# Interface determinants of a minibinder for a hemerythrin family protein

## The starting design and its seat on the target

The target is a hemerythrin family protein from Rhodospirillales; the sequence used may be one domain of it. Proteins of this family are typically four-helix bundles that hold a pair of iron atoms.

Target sequence: MRAKLDWEAWSDDLSVGIAAIDDDHRGILDLIAHLHEAYDSDHGTDAVRLAVGRIAAYAETHFQREERMLLLAGYPYLIQHRARHDAFRAYVANIVMGASPLPEVGELLSWLVDWWVGHIGTEDKQYRDHVQSRPDAVAAIDS

The binder is a 63-residue helical minibinder.

Starting design: MTAEEAREQIARAKDPRVRRILERLYELLREQDELYEAGYSPEELRPLRRAIFIHEGYLRVAQ

In the starting model, the binder lays helix 2, helix 3 and the loop between them against the target. Three target regions meet it: the N-terminal stretch from M1 to L14, the helical residues from L29 to E37, and the helical residues from L109 to G118. Around the target's W7 sit binder residues E31, L35, P47, L48 and A51. Binder R46 and R50 form salt bridges with the target's E37. Further along helix 3, F53 and I54 fill a greasy patch that includes A33 and V113, Y58 hydrogen-bonds to the backbone of A9 and S11, and R60 pairs with D114. On helix 2, R20 pairs with D13.

Every structure and every ranking here is computed; nothing has been measured. Each variant is built from the current lead, meaning the best-ranked design so far, and replaces it only if it ranks better.

## Helix 3, from the W7 contact to D114

The first variant combines L48I and R50M. In the starting design, L48 rests on the target's W7, while R50 covers A33, H34 and E37 and forms a salt bridge with E37. The variant ranks about level with the starting design, which stays the lead. I48 keeps the W7 contact, and M50 reaches A33, H36 and L109. A likely reason for the balance is that methionine is long and flexible enough to replace the lost charge pairing with nonpolar contact.

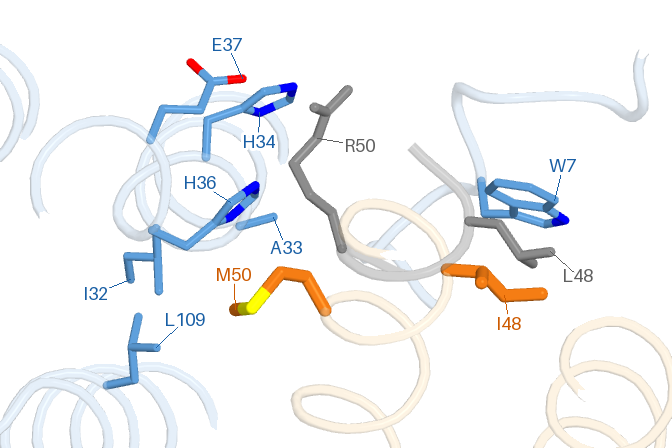
Close-up of L48I and R50M, with old side chains in gray, new ones in orange and target residues W7, I32, A33, H34, H36, E37 and L109 in blue. Only one of the repeated predictions is pictured each time, with dashes for its possible hydrogen bonds; the text goes by what most predictions agree on, which may be fewer bonds.

F53T changes a residue whose ring lies against the target's H36, L109 and V113. The modelled interface deteriorates severely, and the lead is unchanged. T53 has no position the prediction can be trusted on. Threonine is smaller and has no aromatic ring, so it probably leaves this patch poorly filled.

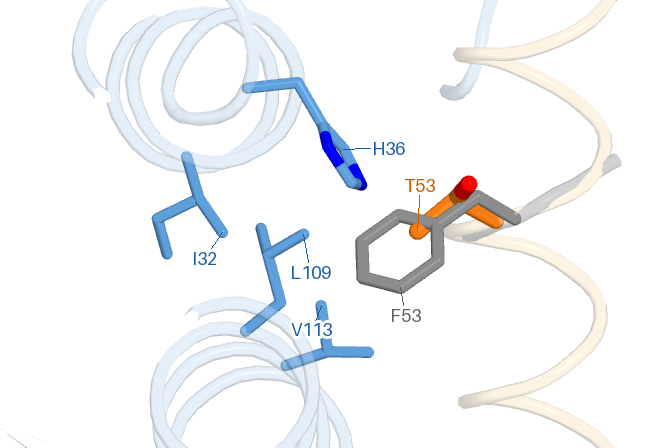
Close-up of F53T with target residues I32, H36, L109 and V113.

R60K swaps one positively charged residue for another at the salt bridge with the target's D114. This variant ranks far worse than the lead and is set aside. The model gives no reliable placement for K60. Since the charge is kept, charge alone cannot account for the drop; arginine's larger charged group may suit D114 better than lysine's smaller one.

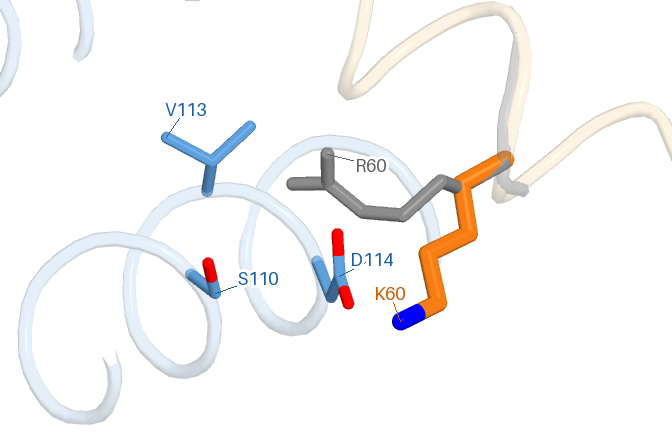
Close-up of R60K, laid onto the earlier design's pose, with target residues S110, V113 and D114.

## The D13 salt bridge and the neighbors of W7 and H36

R20V removes the charged side chain on helix 2 that pairs with the target's D13. The variant ranks worse, and the lead stands. Its predicted pose is too uncertain to assign V20 any contact. Valine is uncharged and cannot form a salt bridge with D13, which is the simplest explanation.

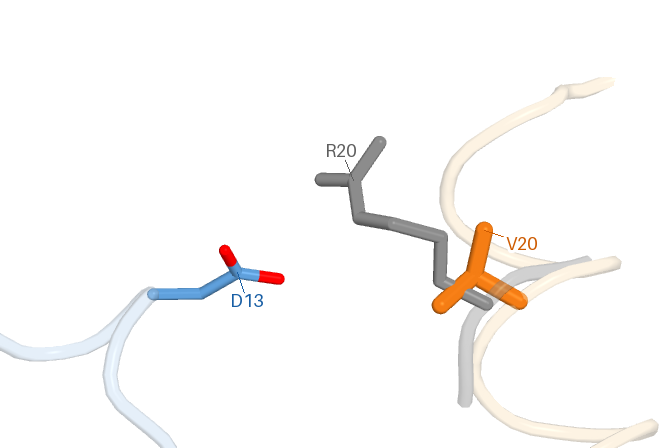
Close-up of R20V with target residue D13.

A51K places a long, charged side chain where a small alanine rests against the target's W7. The modelled interface deteriorates by a wide margin, so the change is not kept. No dependable contacts emerge for K51. The likely problem is bulk and charge at a position where the helix lies close to the target.

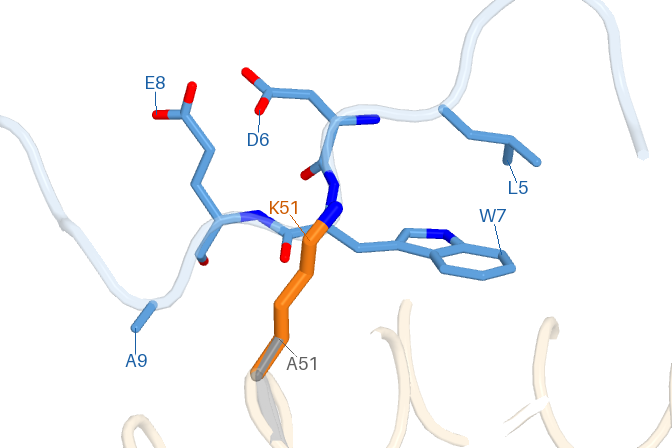
Close-up of A51K, laid onto the earlier design's pose, with target residues L5, D6, W7, E8 and A9.

F53Q returns to the phenylalanine that touches the target's H36, L109 and V113, this time substituting a longer polar side chain. It ranks far worse than the lead, which remains in place. As with threonine, the residue cannot be placed with confidence. Glutamine is closer to phenylalanine in length, so the two results together suggest that this patch needs a large nonpolar or aromatic group, not simply reach.

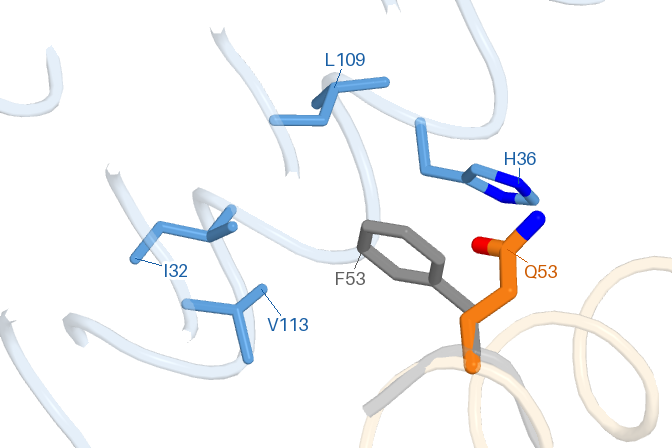
Close-up of F53Q, laid onto the earlier design's pose, with target residues I32, H36, L109 and V113.

## The end of helix 3 and the R2 contact

A62R adds a long, positively charged side chain near the binder's C-terminus, where A62 has no steady contact with the target. The variant ranks worse and is not carried forward. R62 makes no steady contact either, so the contacts do not explain the decline.

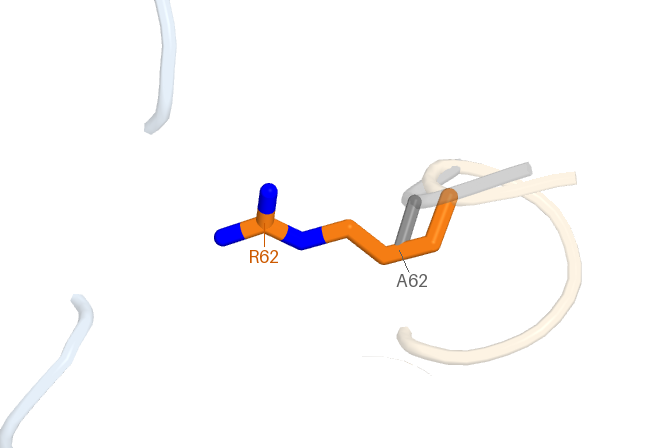
Close-up of A62R, where no target residue is close enough to be drawn.

E31K reverses the charge of a helix 2 residue that packs on the target's R2, L5 and W7, hydrogen-bonds to W7 and forms a salt bridge with R2. The variant ranks about the same as the lead, which is retained. K31 still covers W7 but gives up its contacts with R2 and L5. Elsewhere, L28 gains contact with W7, L35 moves from W7 to L5, A51 leaves W7, and the backbone of G39 hydrogen-bonds to R2. These gains may offset the lost salt bridge.

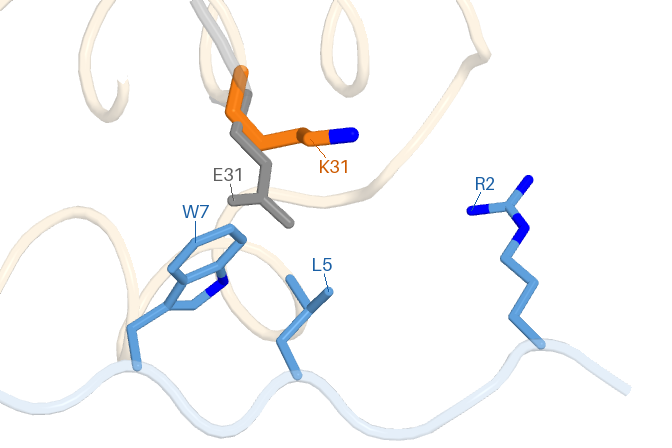
Close-up of E31K with target residues R2, L5 and W7.

## Helix 3 again, from W7 to V117

L48Q and R50N are made together. The first alters the leucine on the target's W7, the second the arginine that spans A33, H34 and E37 and pairs with E37. The modelled interface deteriorates sharply, and the lead holds. Neither new residue has a trustworthy position. Both changes bring in polar, uncharged side chains, and asparagine is also much shorter than arginine or the tolerated methionine. The pair cannot show which change matters more.

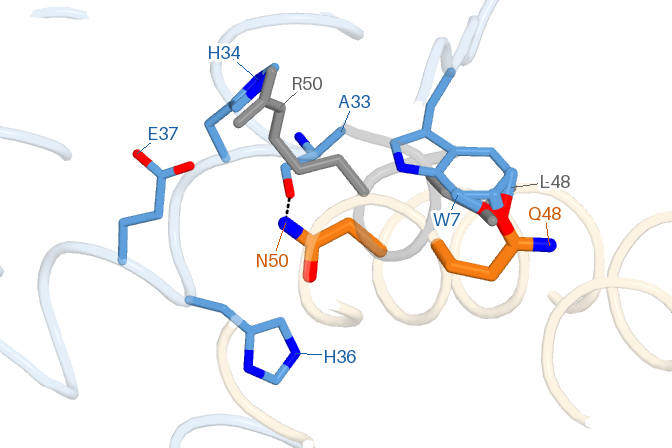
Close-up of L48Q and R50N with target residues W7, A33, H34, H36 and E37.

G57I adds a branched nonpolar side chain where glycine only skims the target's V113, D114 and V117. The variant ranks about level with the lead and does not replace it. I57 packs on L29, V113 and W116, but the whole pose shifts. L35 gains M1 and F53 gains I32 and A33, while R50 loses H34 and Y58 loses V117. The new nonpolar contact is probably balanced by these rearrangements.

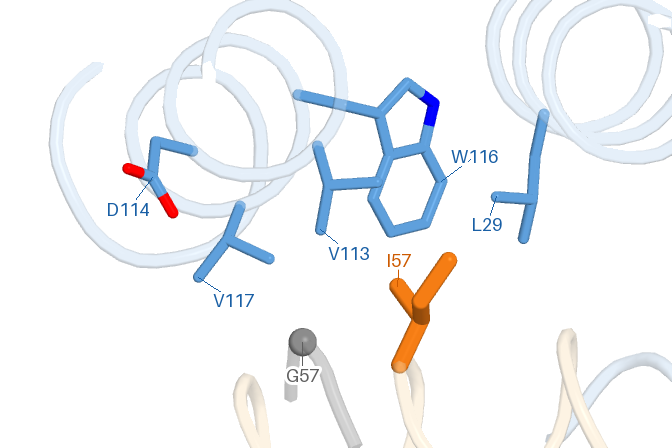
Close-up of G57I with target residues L29, V113, D114, W116 and V117.

## The A9 backbone and the E37 corner

H55D and V61I are combined. H55 packs on the target's A9, and V61 packs on D114, V117 and G118. The variant ranks far worse, leaving the lead as it was. The prediction settles on no firm contacts for either residue. Aspartate is smaller than histidine and negatively charged, so it may cover A9 poorly, but the contribution of V61I cannot be separated.

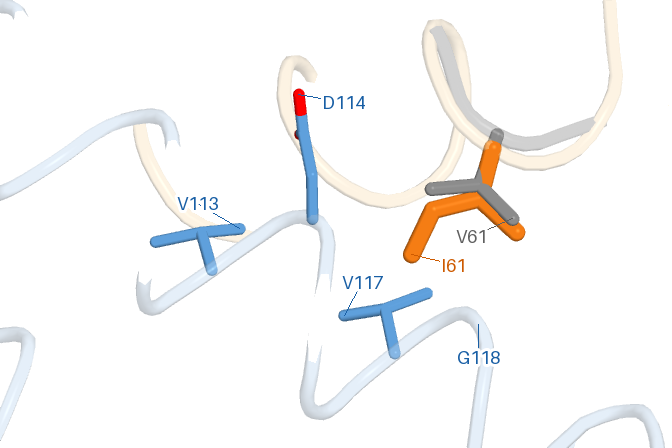
Close-up of V61I, laid onto the earlier design's pose, with target residues V113, D114, V117 and G118.

H55W puts a large aromatic side chain at the same contact with the target's A9. This variant ranks better than the starting design and becomes the current lead. W55 packs on both A9 and S11 and hydrogen-bonds to the backbone of E8 and A9, while L28 gains contact with W7. Tryptophan offers a broad surface and can also hydrogen-bond, which fits the wider contact.

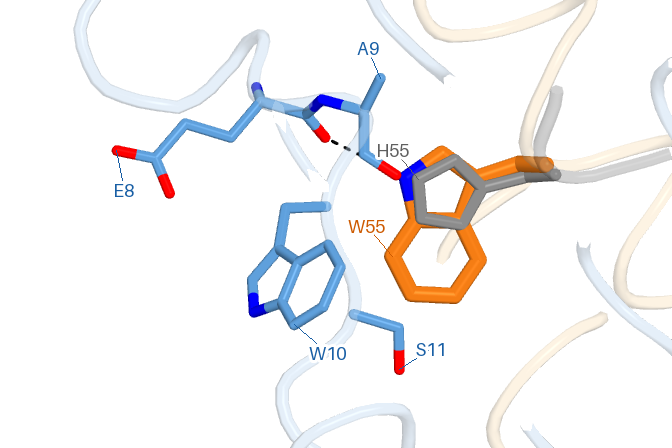
Close-up of H55W with target residues E8, A9, W10 and S11.

R46Y and G57D are tested on the new lead, where R46 packs on the target's E37 and G57 lies near V113 and D114. The modelled interface deteriorates greatly, and the lead is kept. Neither Y46 nor D57 can be placed reliably. Aspartate near the target's D114 would set two negative charges close together, a plausible source of trouble, although the effect of R46Y is not isolated.

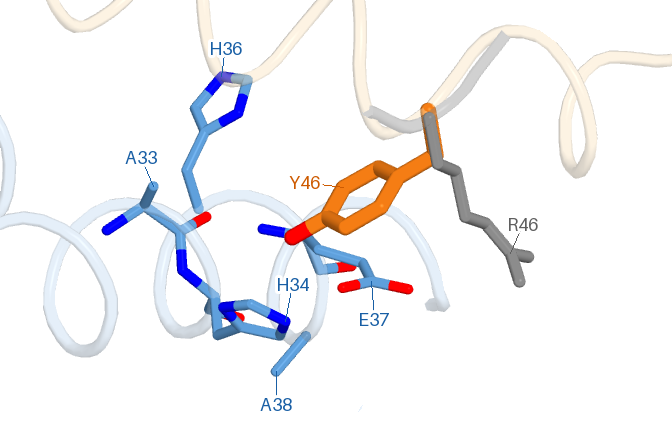
Close-up of R46Y, laid onto the earlier design's pose, with target residues A33, H34, H36, E37 and A38.

R50W replaces the arginine that packs on the target's A33 and H34 and forms a salt bridge with E37. It ranks far worse, and the lead does not change. W50 has no contacts that can be trusted. Methionine's tolerance here suggests that losing the charge is not the whole story; tryptophan's bulky, rigid ring may simply fit less well than a slim, flexible chain.

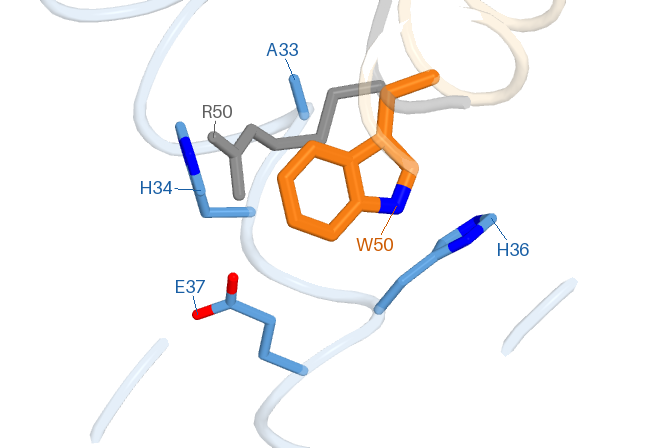
Close-up of R50W with target residues A33, H34, H36 and E37.

## W7 and E37 together

E31K and R46A are made in one step. In the lead, E31 packs on and hydrogen-bonds to the target's W7, and R46 packs on E37. The variant ranks far better and becomes the new lead. K31 keeps its packing on W7, A46 only grazes E37, and P47 loses its contact with W7. The listed contacts do not explain so large an improvement. E31K alone made little difference in the starting design, which hints that R46A or the combination matters, but the lead had changed by then and no variant tests R46A alone.

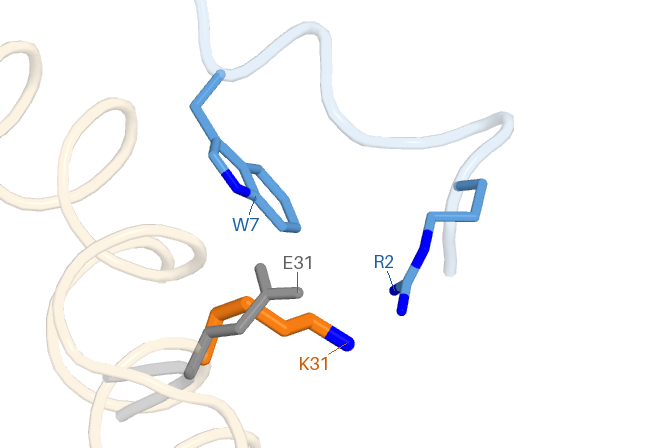
Close-up of E31K with target residues R2 and W7.

R49L alters an arginine that, in this lead, packs on the target's E37 and forms a salt bridge with it. The variant ranks worse and is dropped. L49 has no steady contact with the target. Leucine is uncharged and cannot pair with the negative E37, which probably accounts for the loss.

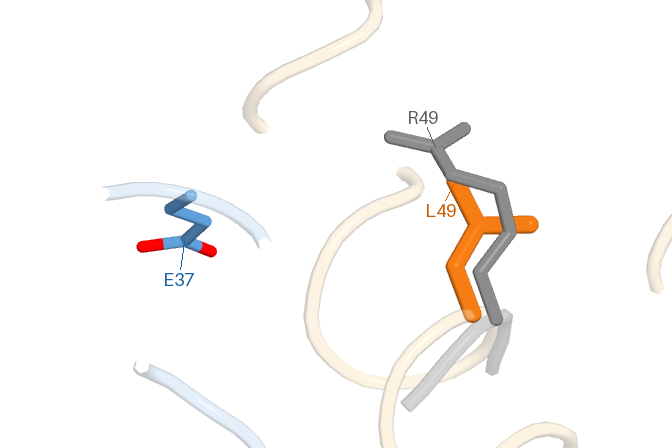
Close-up of R49L with target residue E37.

R49S and R50I change neighboring arginines at once. R49 packs on and pairs with the target's E37, while R50 packs on A33, H34 and E37 and hydrogen-bonds to H34. The modelled interface deteriorates heavily, so the lead remains. Neither replacement has a dependable position. Both are shorter than arginine and uncharged, so together they likely leave E37 without a partner; their separate shares are unknown.

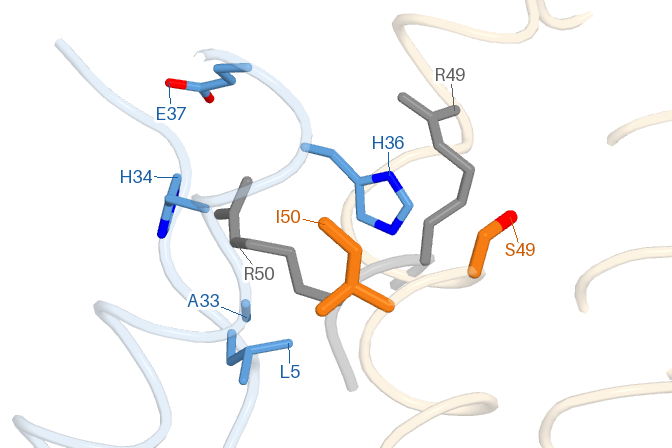
Close-up of R49S and R50I with target residues L5, A33, H34, H36 and E37.

W55H and Y58N act on two side chains that hold the target's N-terminal stretch. W55 packs on A9 and S11 and hydrogen-bonds to the backbone of E8. Y58 packs on A9, S11, L14 and V117 and hydrogen-bonds to the backbone of A9 and S11. The variant ranks far worse than the lead, which is kept. Neither H55 nor N58 is placed with confidence. Histidine already served at position 55 in the starting design, so losing the tyrosine ring may weigh heavily, though the pair does not prove it.

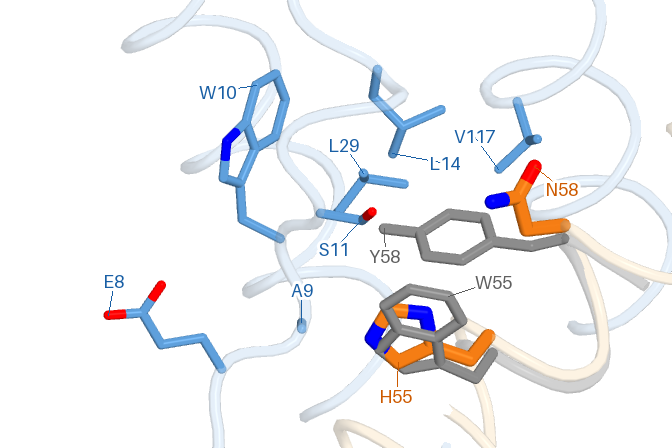
Close-up of W55H and Y58N with target residues E8, A9, W10, S11, L14, L29 and V117.

## The best-ranked design

The best design overall carries H55W, E31K and R46A, and it ranks far better than the starting design.

Final design: MTAEEAREQIARAKDPRVRRILERLYELLRKQDELYEAGYSPEELAPLRRAIFIWEGYLRVAQ

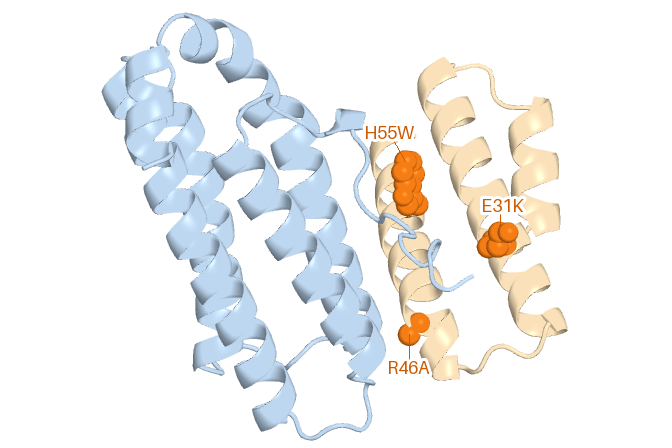
The whole final complex, with the target in pale blue, the binder in pale orange and the side chains that differ from the start as orange spheres.

Its predicted interface is confident. R49 and R50 hold the target's E37, E44 forms a salt bridge with R2, and W55 and Y58 grip the E8 to S11 stretch. F53 and I54 fill the nonpolar center, while R20 and R60 pair with D13 and D114.

## What this target wants from a binder

The predictions favor a nonpolar, aromatic center on helix 3. Position 53 appears to need phenylalanine's large ring, since both threonine and glutamine rank far worse. At position 55, tryptophan is preferred to histidine for covering A9 and S11. Y58 looks valuable beside it, but its only test was paired with W55H.

Around that center, the predictions favor arginine facing the target's acidic residues: R20 toward D13, R49 toward E37 and R60 toward D114, where even lysine falls short. Position 50 appears to want a long, flexible side chain. Arginine serves well and methionine was tolerated alongside L48I, whereas tryptophan ranks far worse, as do asparagine and isoleucine in paired changes.

Near W7, position 51 should stay small, and position 48 seems to suit a nonpolar residue, with leucine or isoleucine both acceptable. Lysine at 31 is compatible with the W7 contact, and alanine at 46 is favored in its company, though their separate effects remain open. Position 57 accepts glycine or isoleucine; aspartate there is a doubtful choice, having been tried only with R46Y. Extra positive charge at position 62 is best avoided, even though the contacts give no reason.